The target, a plasmid maintenance system killer protein from Actinomycetes: MAFELKFTREADAQVQALNTPAQQKKLRKVQRALARLELDPRYPSLHSHKYSSLSGSQGEEVWDSYVENHTPGAWRIFWHYGPGSNTITVVSITPHPN

The starting minibinder, 94 residues long: MKEYYIRLGRRIVRKYSDRLSPRGRRLMNRFADEFEEAVEEGLDADEADELLNDFEDVLRAIADGEISERMFRIMMREMREVLRELREALEAQQ

Folding the sequences together gives this model.
Amino acid sequence: MAFELKFTREADAQVQALNTPAQQKKLRKVQRALARLELDPRYPSLHSHKYSSLSGSQGEEVWDSYVENHTPGAWRIFWHYGPGSNTITVVSITPHPN
Amino acid sequence: MKEYYIRLGRRIVRKYSDRLSPRGRRLMNRFADEFEEAVEEGLDADEADELLNDFEDVLRAIADGEISERMFRIMMREMREVLRELREALEAQQ
Repeated sequence: MAFELKFTREADAQVQALNTPAQQKKLRKVQRALARLELDPRYPSLHSHKYSSLSGSQGEEVWDSYVENHTPGAWRIFWHYGPGSNTITVVSITPHPN
Repeated sequence: MKEYYIRLGRRIVRKYSDRLSPRGRRLMNRFADEFEEAVEEGLDADEADELLNDFEDVLRAIADGEISERMFRIMMREMREVLRELREALEAQQ
């Protein structure tokens, strides 16, 4: 069951910032992870889990999914379900601080 | 060279596909698309290792209900070998 992805201003800006020659490899990894998320938030390589340190603007429970595996400071996608039953809102895409 | 490795990867991914649930097939098909993209874009050795880990994650997510331990071991061995050969071929192009 696929979801429609919506992006906050912050997440959209973060993706656009990767659209440079120097960051093309990272952009491709982010796009791959977003495709996994759109297909299935439980896609195995995403390792999705709840992230209690952040909430959506309406108090939504935020999840943390991997862009990359097995690297310290790996980039993550922070997202929540909604609005609506078939939508995921991407909140932020950034290196995980820890 | 790329078409050869794409064909090998597809054979491995599809080897037991008729035994998979609809979800198992979707997961494996997503991986097959990612494998093809990686081969076409050119990947370094570290990215090949990451791809193997991604494959293992998918297989473990479906292994307990859809494929046997024997099938799991065979698929992992075959994918590791294809990725090793691909890495060697890419390094030789330097």

The site combined a basic helical stretch of the target, including K25, R28, K29, R32 and R36, with a less charged patch around L39, Y43 and P44. The binder's second and third helices presented acidic side chains to the former and L27, R30, V58 and A61 to the latter. All structures and binding outcomes described here were computed, and none was measured. Each step made one or two swaps in the working design, the best binder up to that point.

## Step 1: position 41

Swapping E to L at position 41 left the ranking about the same. In the second helix, glutamate had formed a salt bridge with target R28, which leucine only grazed. The bridge seemed dispensable, but the swap was not kept.

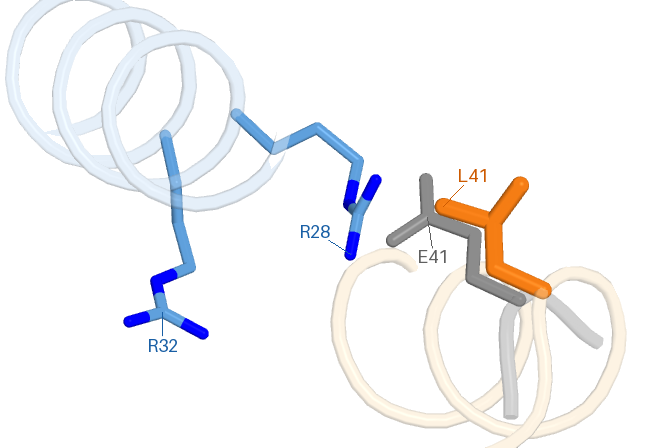
E to L at position 41 beside target R28 and R32, with the old side chain gray, the new one orange and target residues blue. Dashes in these pictures mark polar contacts in a single prediction; a bond that most other predictions lack is treated as absent in the text.

## Step 2: position 47

With E to D at position 47, the design was about as likely to bind, by the model. The shorter acid, in the third helix, turned packing against target K25 into a salt bridge without evident benefit. Glutamate stayed.

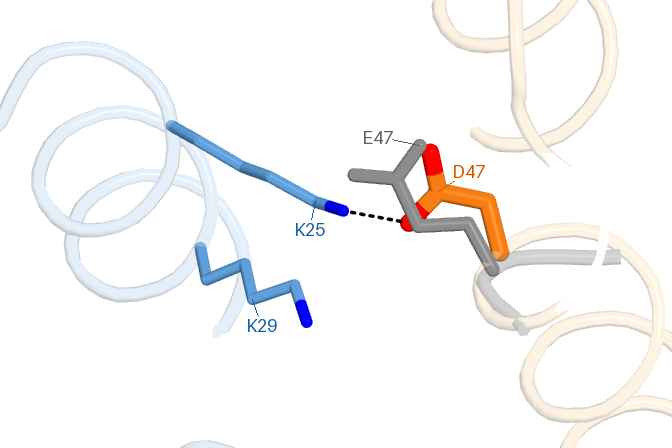
E to D at position 47, with target K25 and K29.

## Step 3: position 50

The swap of E to F at position 50 ranked far worse and was discarded. This third-helix glutamate had paired with target K29, and the variant could not be placed reliably. In this sequence context, a ring apparently could not make up for the lost charge.

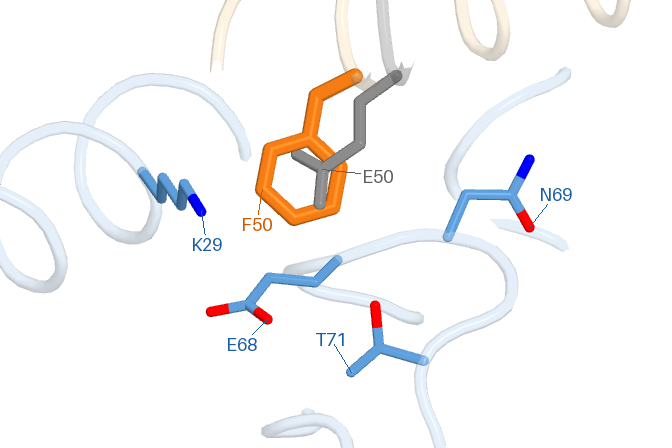
E to F at position 50, with target K29, E68, N69 and T71.

## Step 4: position 23

Changing R to L at position 23 was expected to reduce affinity. Arginine had reached from the second helix to form a salt bridge with target D40, whereas leucine found no lasting partner. That loss probably explained the decline, and arginine was retained.

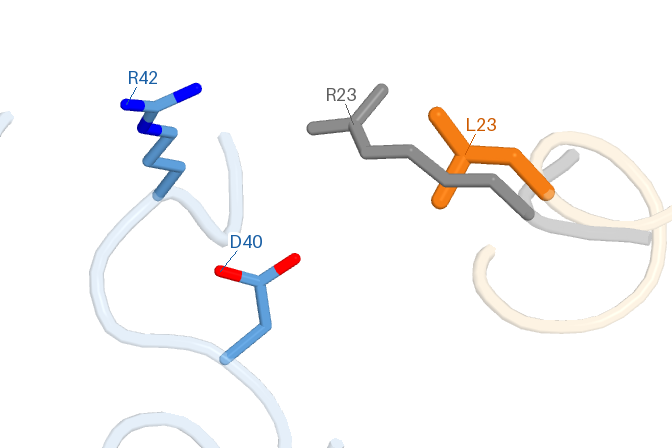
R to L at position 23, with target D40 and R42.

## Step 5: positions 41 and 68

Together, E to D at position 41 and S to T at position 68 made little difference to the ranking. Aspartate preserved the salt bridge to target R28, while position 68, in a loop, made no consistent target contact with either side chain. Neither swap was adopted.

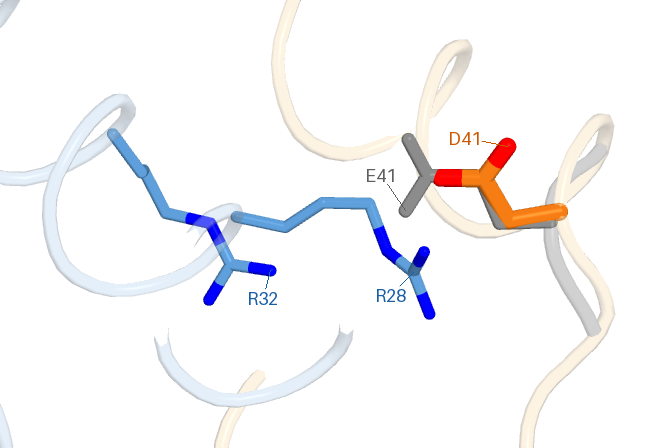
E to D at position 41, with target R28 and R32.

## Step 6: position 34

E to D at position 34 was expected to enhance affinity and entered the working design. The shorter second-helix acid still lay against target R32 and paired with target R36. Binder L27 and F31 gained backbone hydrogen bonds to target Y43, and binder R30 packed against target R36, although binder D54 lost its hydrogen bond to target S45. Shortening the side chain may have let the helix settle closer.

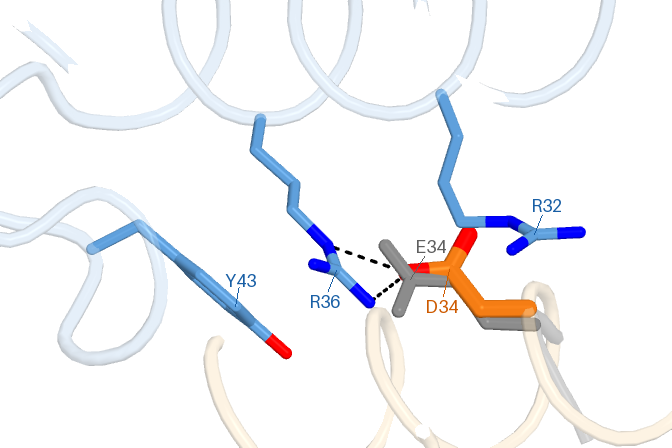
E to D at position 34, with target R32, R36 and Y43.

## Step 7: positions 34 and 47

Combining D to Q at position 34 with E to Y at position 47 made binding far less likely, by the model. The swaps removed acids beside target R36 and K25, respectively, and no dependable pose emerged. Lost charge complementarity was a plausible cause, though neither swap could be blamed alone. Both were dropped.

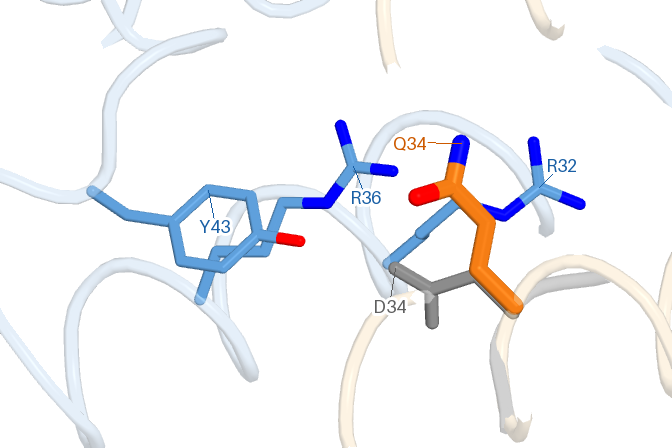
D to Q at position 34, laid onto the earlier design's pose, with target R32, R36 and Y43.

## Step 8: positions 50 and 54

The variant with E to Y at position 50 and D to S at position 54 ranked better and became the working design. Tyrosine gave up the salt bridge to target K29, but hydrogen-bonded to target R36 and packed against it and target V67, E68 and N69. One helical turn away, serine only brushed target S45, abandoning aspartate's salt bridge to target R36 and hydrogen bond to target N69.

Among other shifts, binder E37 and E41 engaged target R32, binder E47 moved from target K25 to K29, and binder R23 lost its salt bridge. Since an aromatic residue at position 50 had fared badly in step 3, the small serine may have freed target R36 to meet a ring. The earlier swap at position 34 could also have mattered.

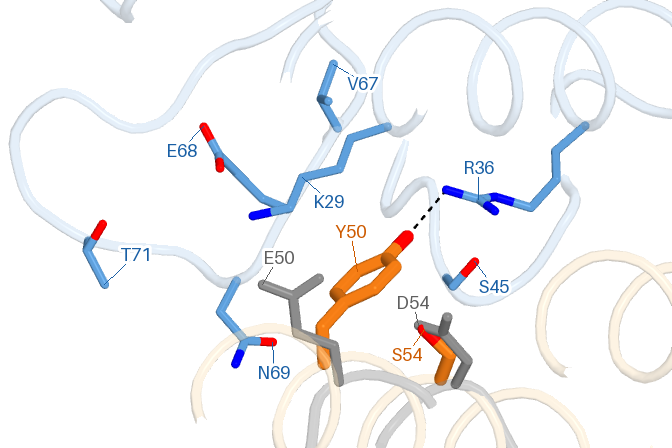
E to Y at position 50 and D to S at position 54, with target K29, R36, S45, V67, E68, N69 and T71.

## Step 9: positions 26 and 57

R to L at position 26, made with D to H at position 57, was expected to reduce affinity sharply and was rejected. Binder R26 had scarcely reached target L39, whereas binder D57 had hydrogen-bonded to target H47 and rested against target P44 and S45. That made position 57 the likelier cause, but the swaps were not separated and the variant's pose was uncertain.

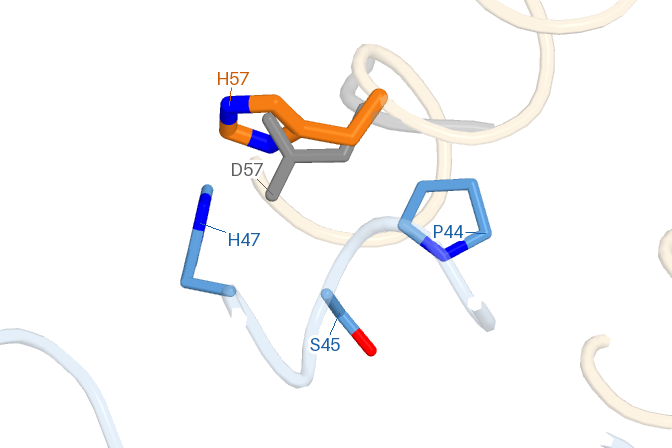
D to H at position 57, with target P44, S45 and H47.

## Step 10: position 47

After E to W at position 47, the design ranked far worse. Glutamate had lain against target K29, and the tryptophan variant had no trustworthy pose. A bulky, uncharged ring probably suited this lysine-bearing surface poorly, and glutamate remained.

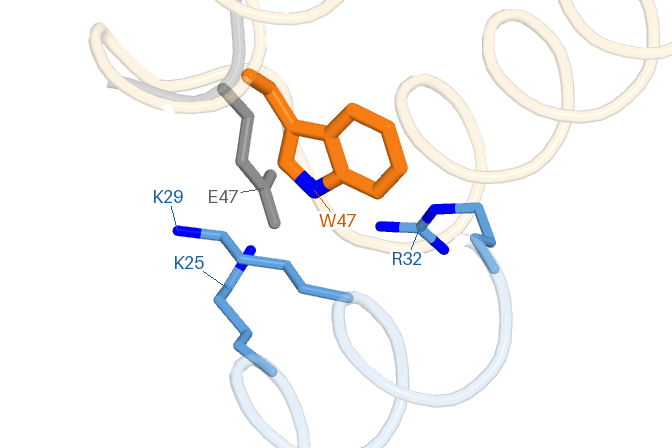
E to W at position 47, laid onto the earlier design's pose, with target K25, K29 and R32.

## Step 11: position 49

Predicted affinity was essentially unchanged by D to E at position 49. Both acids merely skimmed target N69 from the third helix, suggesting a peripheral position. The working design kept aspartate.

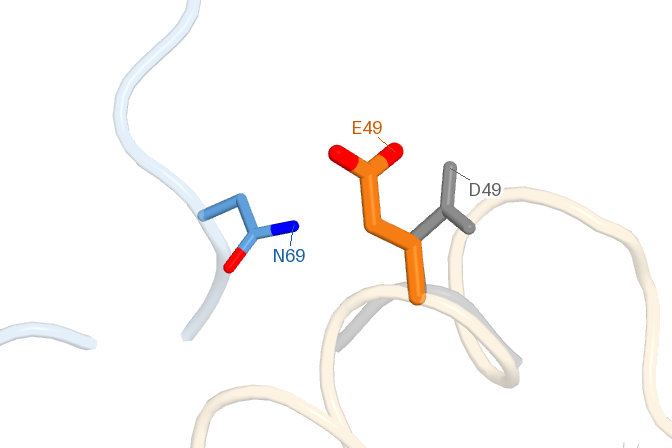
D to E at position 49, with target N69.

## Step 12: position 37

By the model, E to D at position 37 left the design far less likely to bind. Glutamate had packed against target R32 from the second helix, and the variant could not be positioned with confidence. Because the charge was conserved, reach or shape seemed to matter. The swap was set aside.

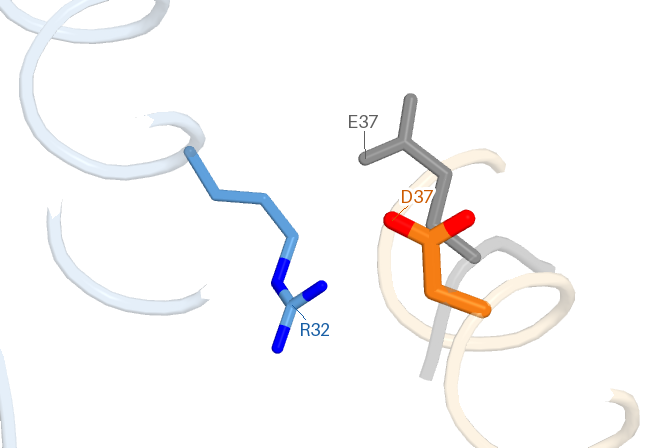
E to D at position 37, laid onto the earlier design's pose, with target R32.

## Step 13: position 53

N to T at position 53 ranked level with the working design and was not carried forward. A hydrogen bond from the third helix to target N69 gave way to a glancing contact, so that bond appeared to contribute little.

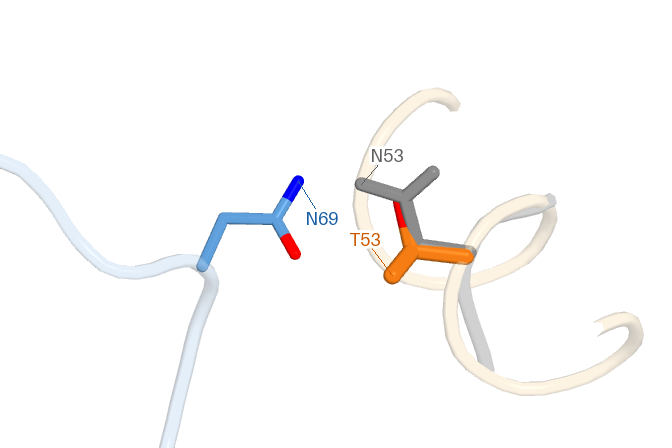
N to T at position 53, with target N69.

## Step 14: position 37

Swapping E to W at position 37 was expected to reduce affinity greatly. Tryptophan kept the packing against target R32 and added target R28, but binder E41 lost its salt bridge to target R32, binder E47 left target K29, and binder Y50 shifted its packing from target R36 to R32. The large ring seemed to disrupt more than it supplied, and was discarded.

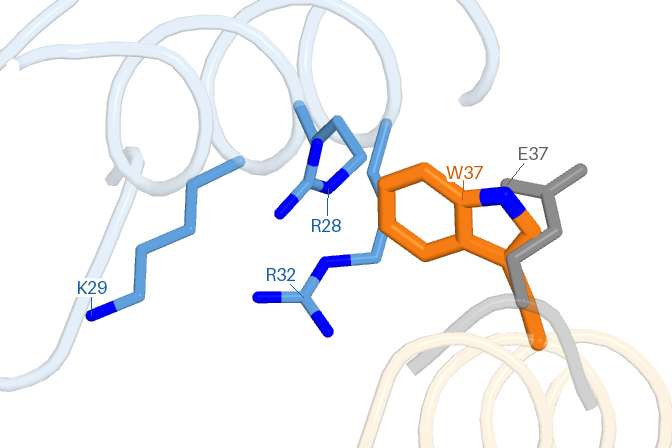
E to W at position 37, with target R28, K29 and R32.

## Step 15: position 54

S to T at position 54 ranked worse, so serine stayed. Threonine packed more fully against target S45, and binder E47 gained a salt bridge to target K29. These added contacts did not explain the decline.

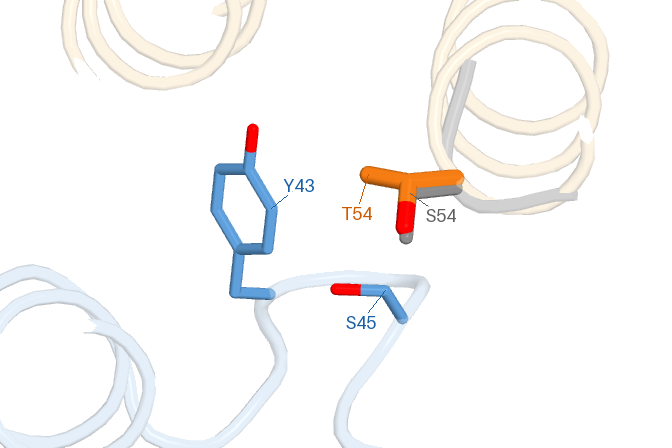
S to T at position 54, with target Y43 and S45.

## Step 16: position 50

With Y to F at position 50, the design was more likely to bind, by the model, and the swap was kept. The ring lost its hydrogen bond to target R36 but still packed against target R36, V67, E68 and N69, while binder V58 regained contact with target P44. The hydroxyl may not have repaid the cost of shedding water. Phenylalanine had ranked far worse in step 3, alongside binder E34 and D54, so its value apparently depended on one or both of those positions.

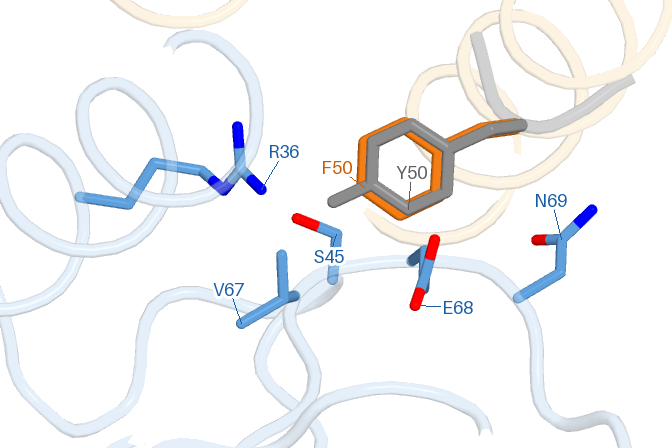
Y to F at position 50, with target R36, S45, V67, E68 and N69.

## Step 17: position 57

The swap of D to Y at position 57 ranked far worse and was not kept. Tyrosine still lay against target P44 but hydrogen-bonded to target D40 instead of H47. Binder D44, E47 and V58 lost contacts with target K25, K29 and P44, respectively, suggesting that the larger residue had displaced the binder.

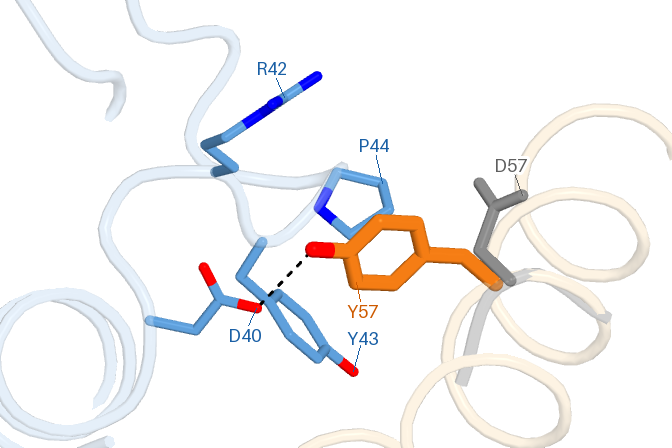
D to Y at position 57, with the old binder laid onto the new pose, beside target D40, R42, Y43 and P44.

## The resulting design

The best design came from step 16 and carried E to D at position 34, E to F at position 50 and D to S at position 54. It ranked far better than the start, and its interface was predicted with confidence.

Its sequence: MKEYYIRLGRRIVRKYSDRLSPRGRRLMNRFADDFEEAVEEGLDADEADFLLNSFEDVLRAIADGEISERMFRIMMREMREVLRELREALEAQQ

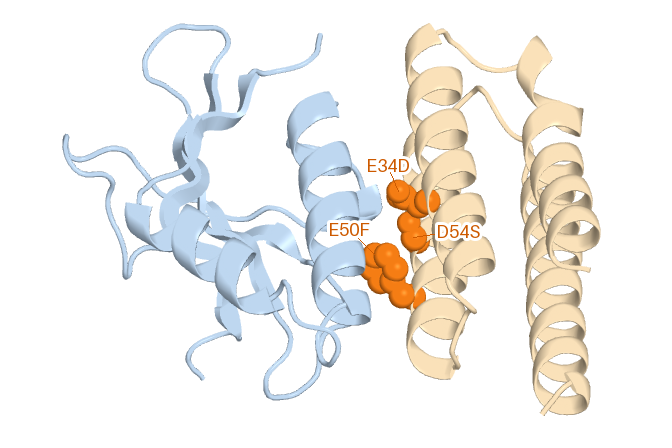
The final complex, with the target pale blue, the binder pale orange and side chains that differ from the start as orange spheres.

Against the target's basic helix, the predictions favored acids of the appropriate length: a short aspartate at binder position 34 for target R36, and a longer glutamate at 37 for target R32. Binder E41, D44 and E47 extended this acidic face, although position 41 tolerated leucine early on. They also favored an aromatic ring at 50, preferably phenylalanine, against target R36 and V67 to N69, when accompanied by aspartate at 34 and a small serine at 54.

Around target Y43 and P44, the favored design retained binder L27, R30, F31, V58 and A61, with aspartate at 57 for target H47 and arginine at 23 for target D40. The predictions argued against large rings at 37, 47 and 57, aspartate at 37, leucine at 23 and threonine at 54, even where a swap added contacts.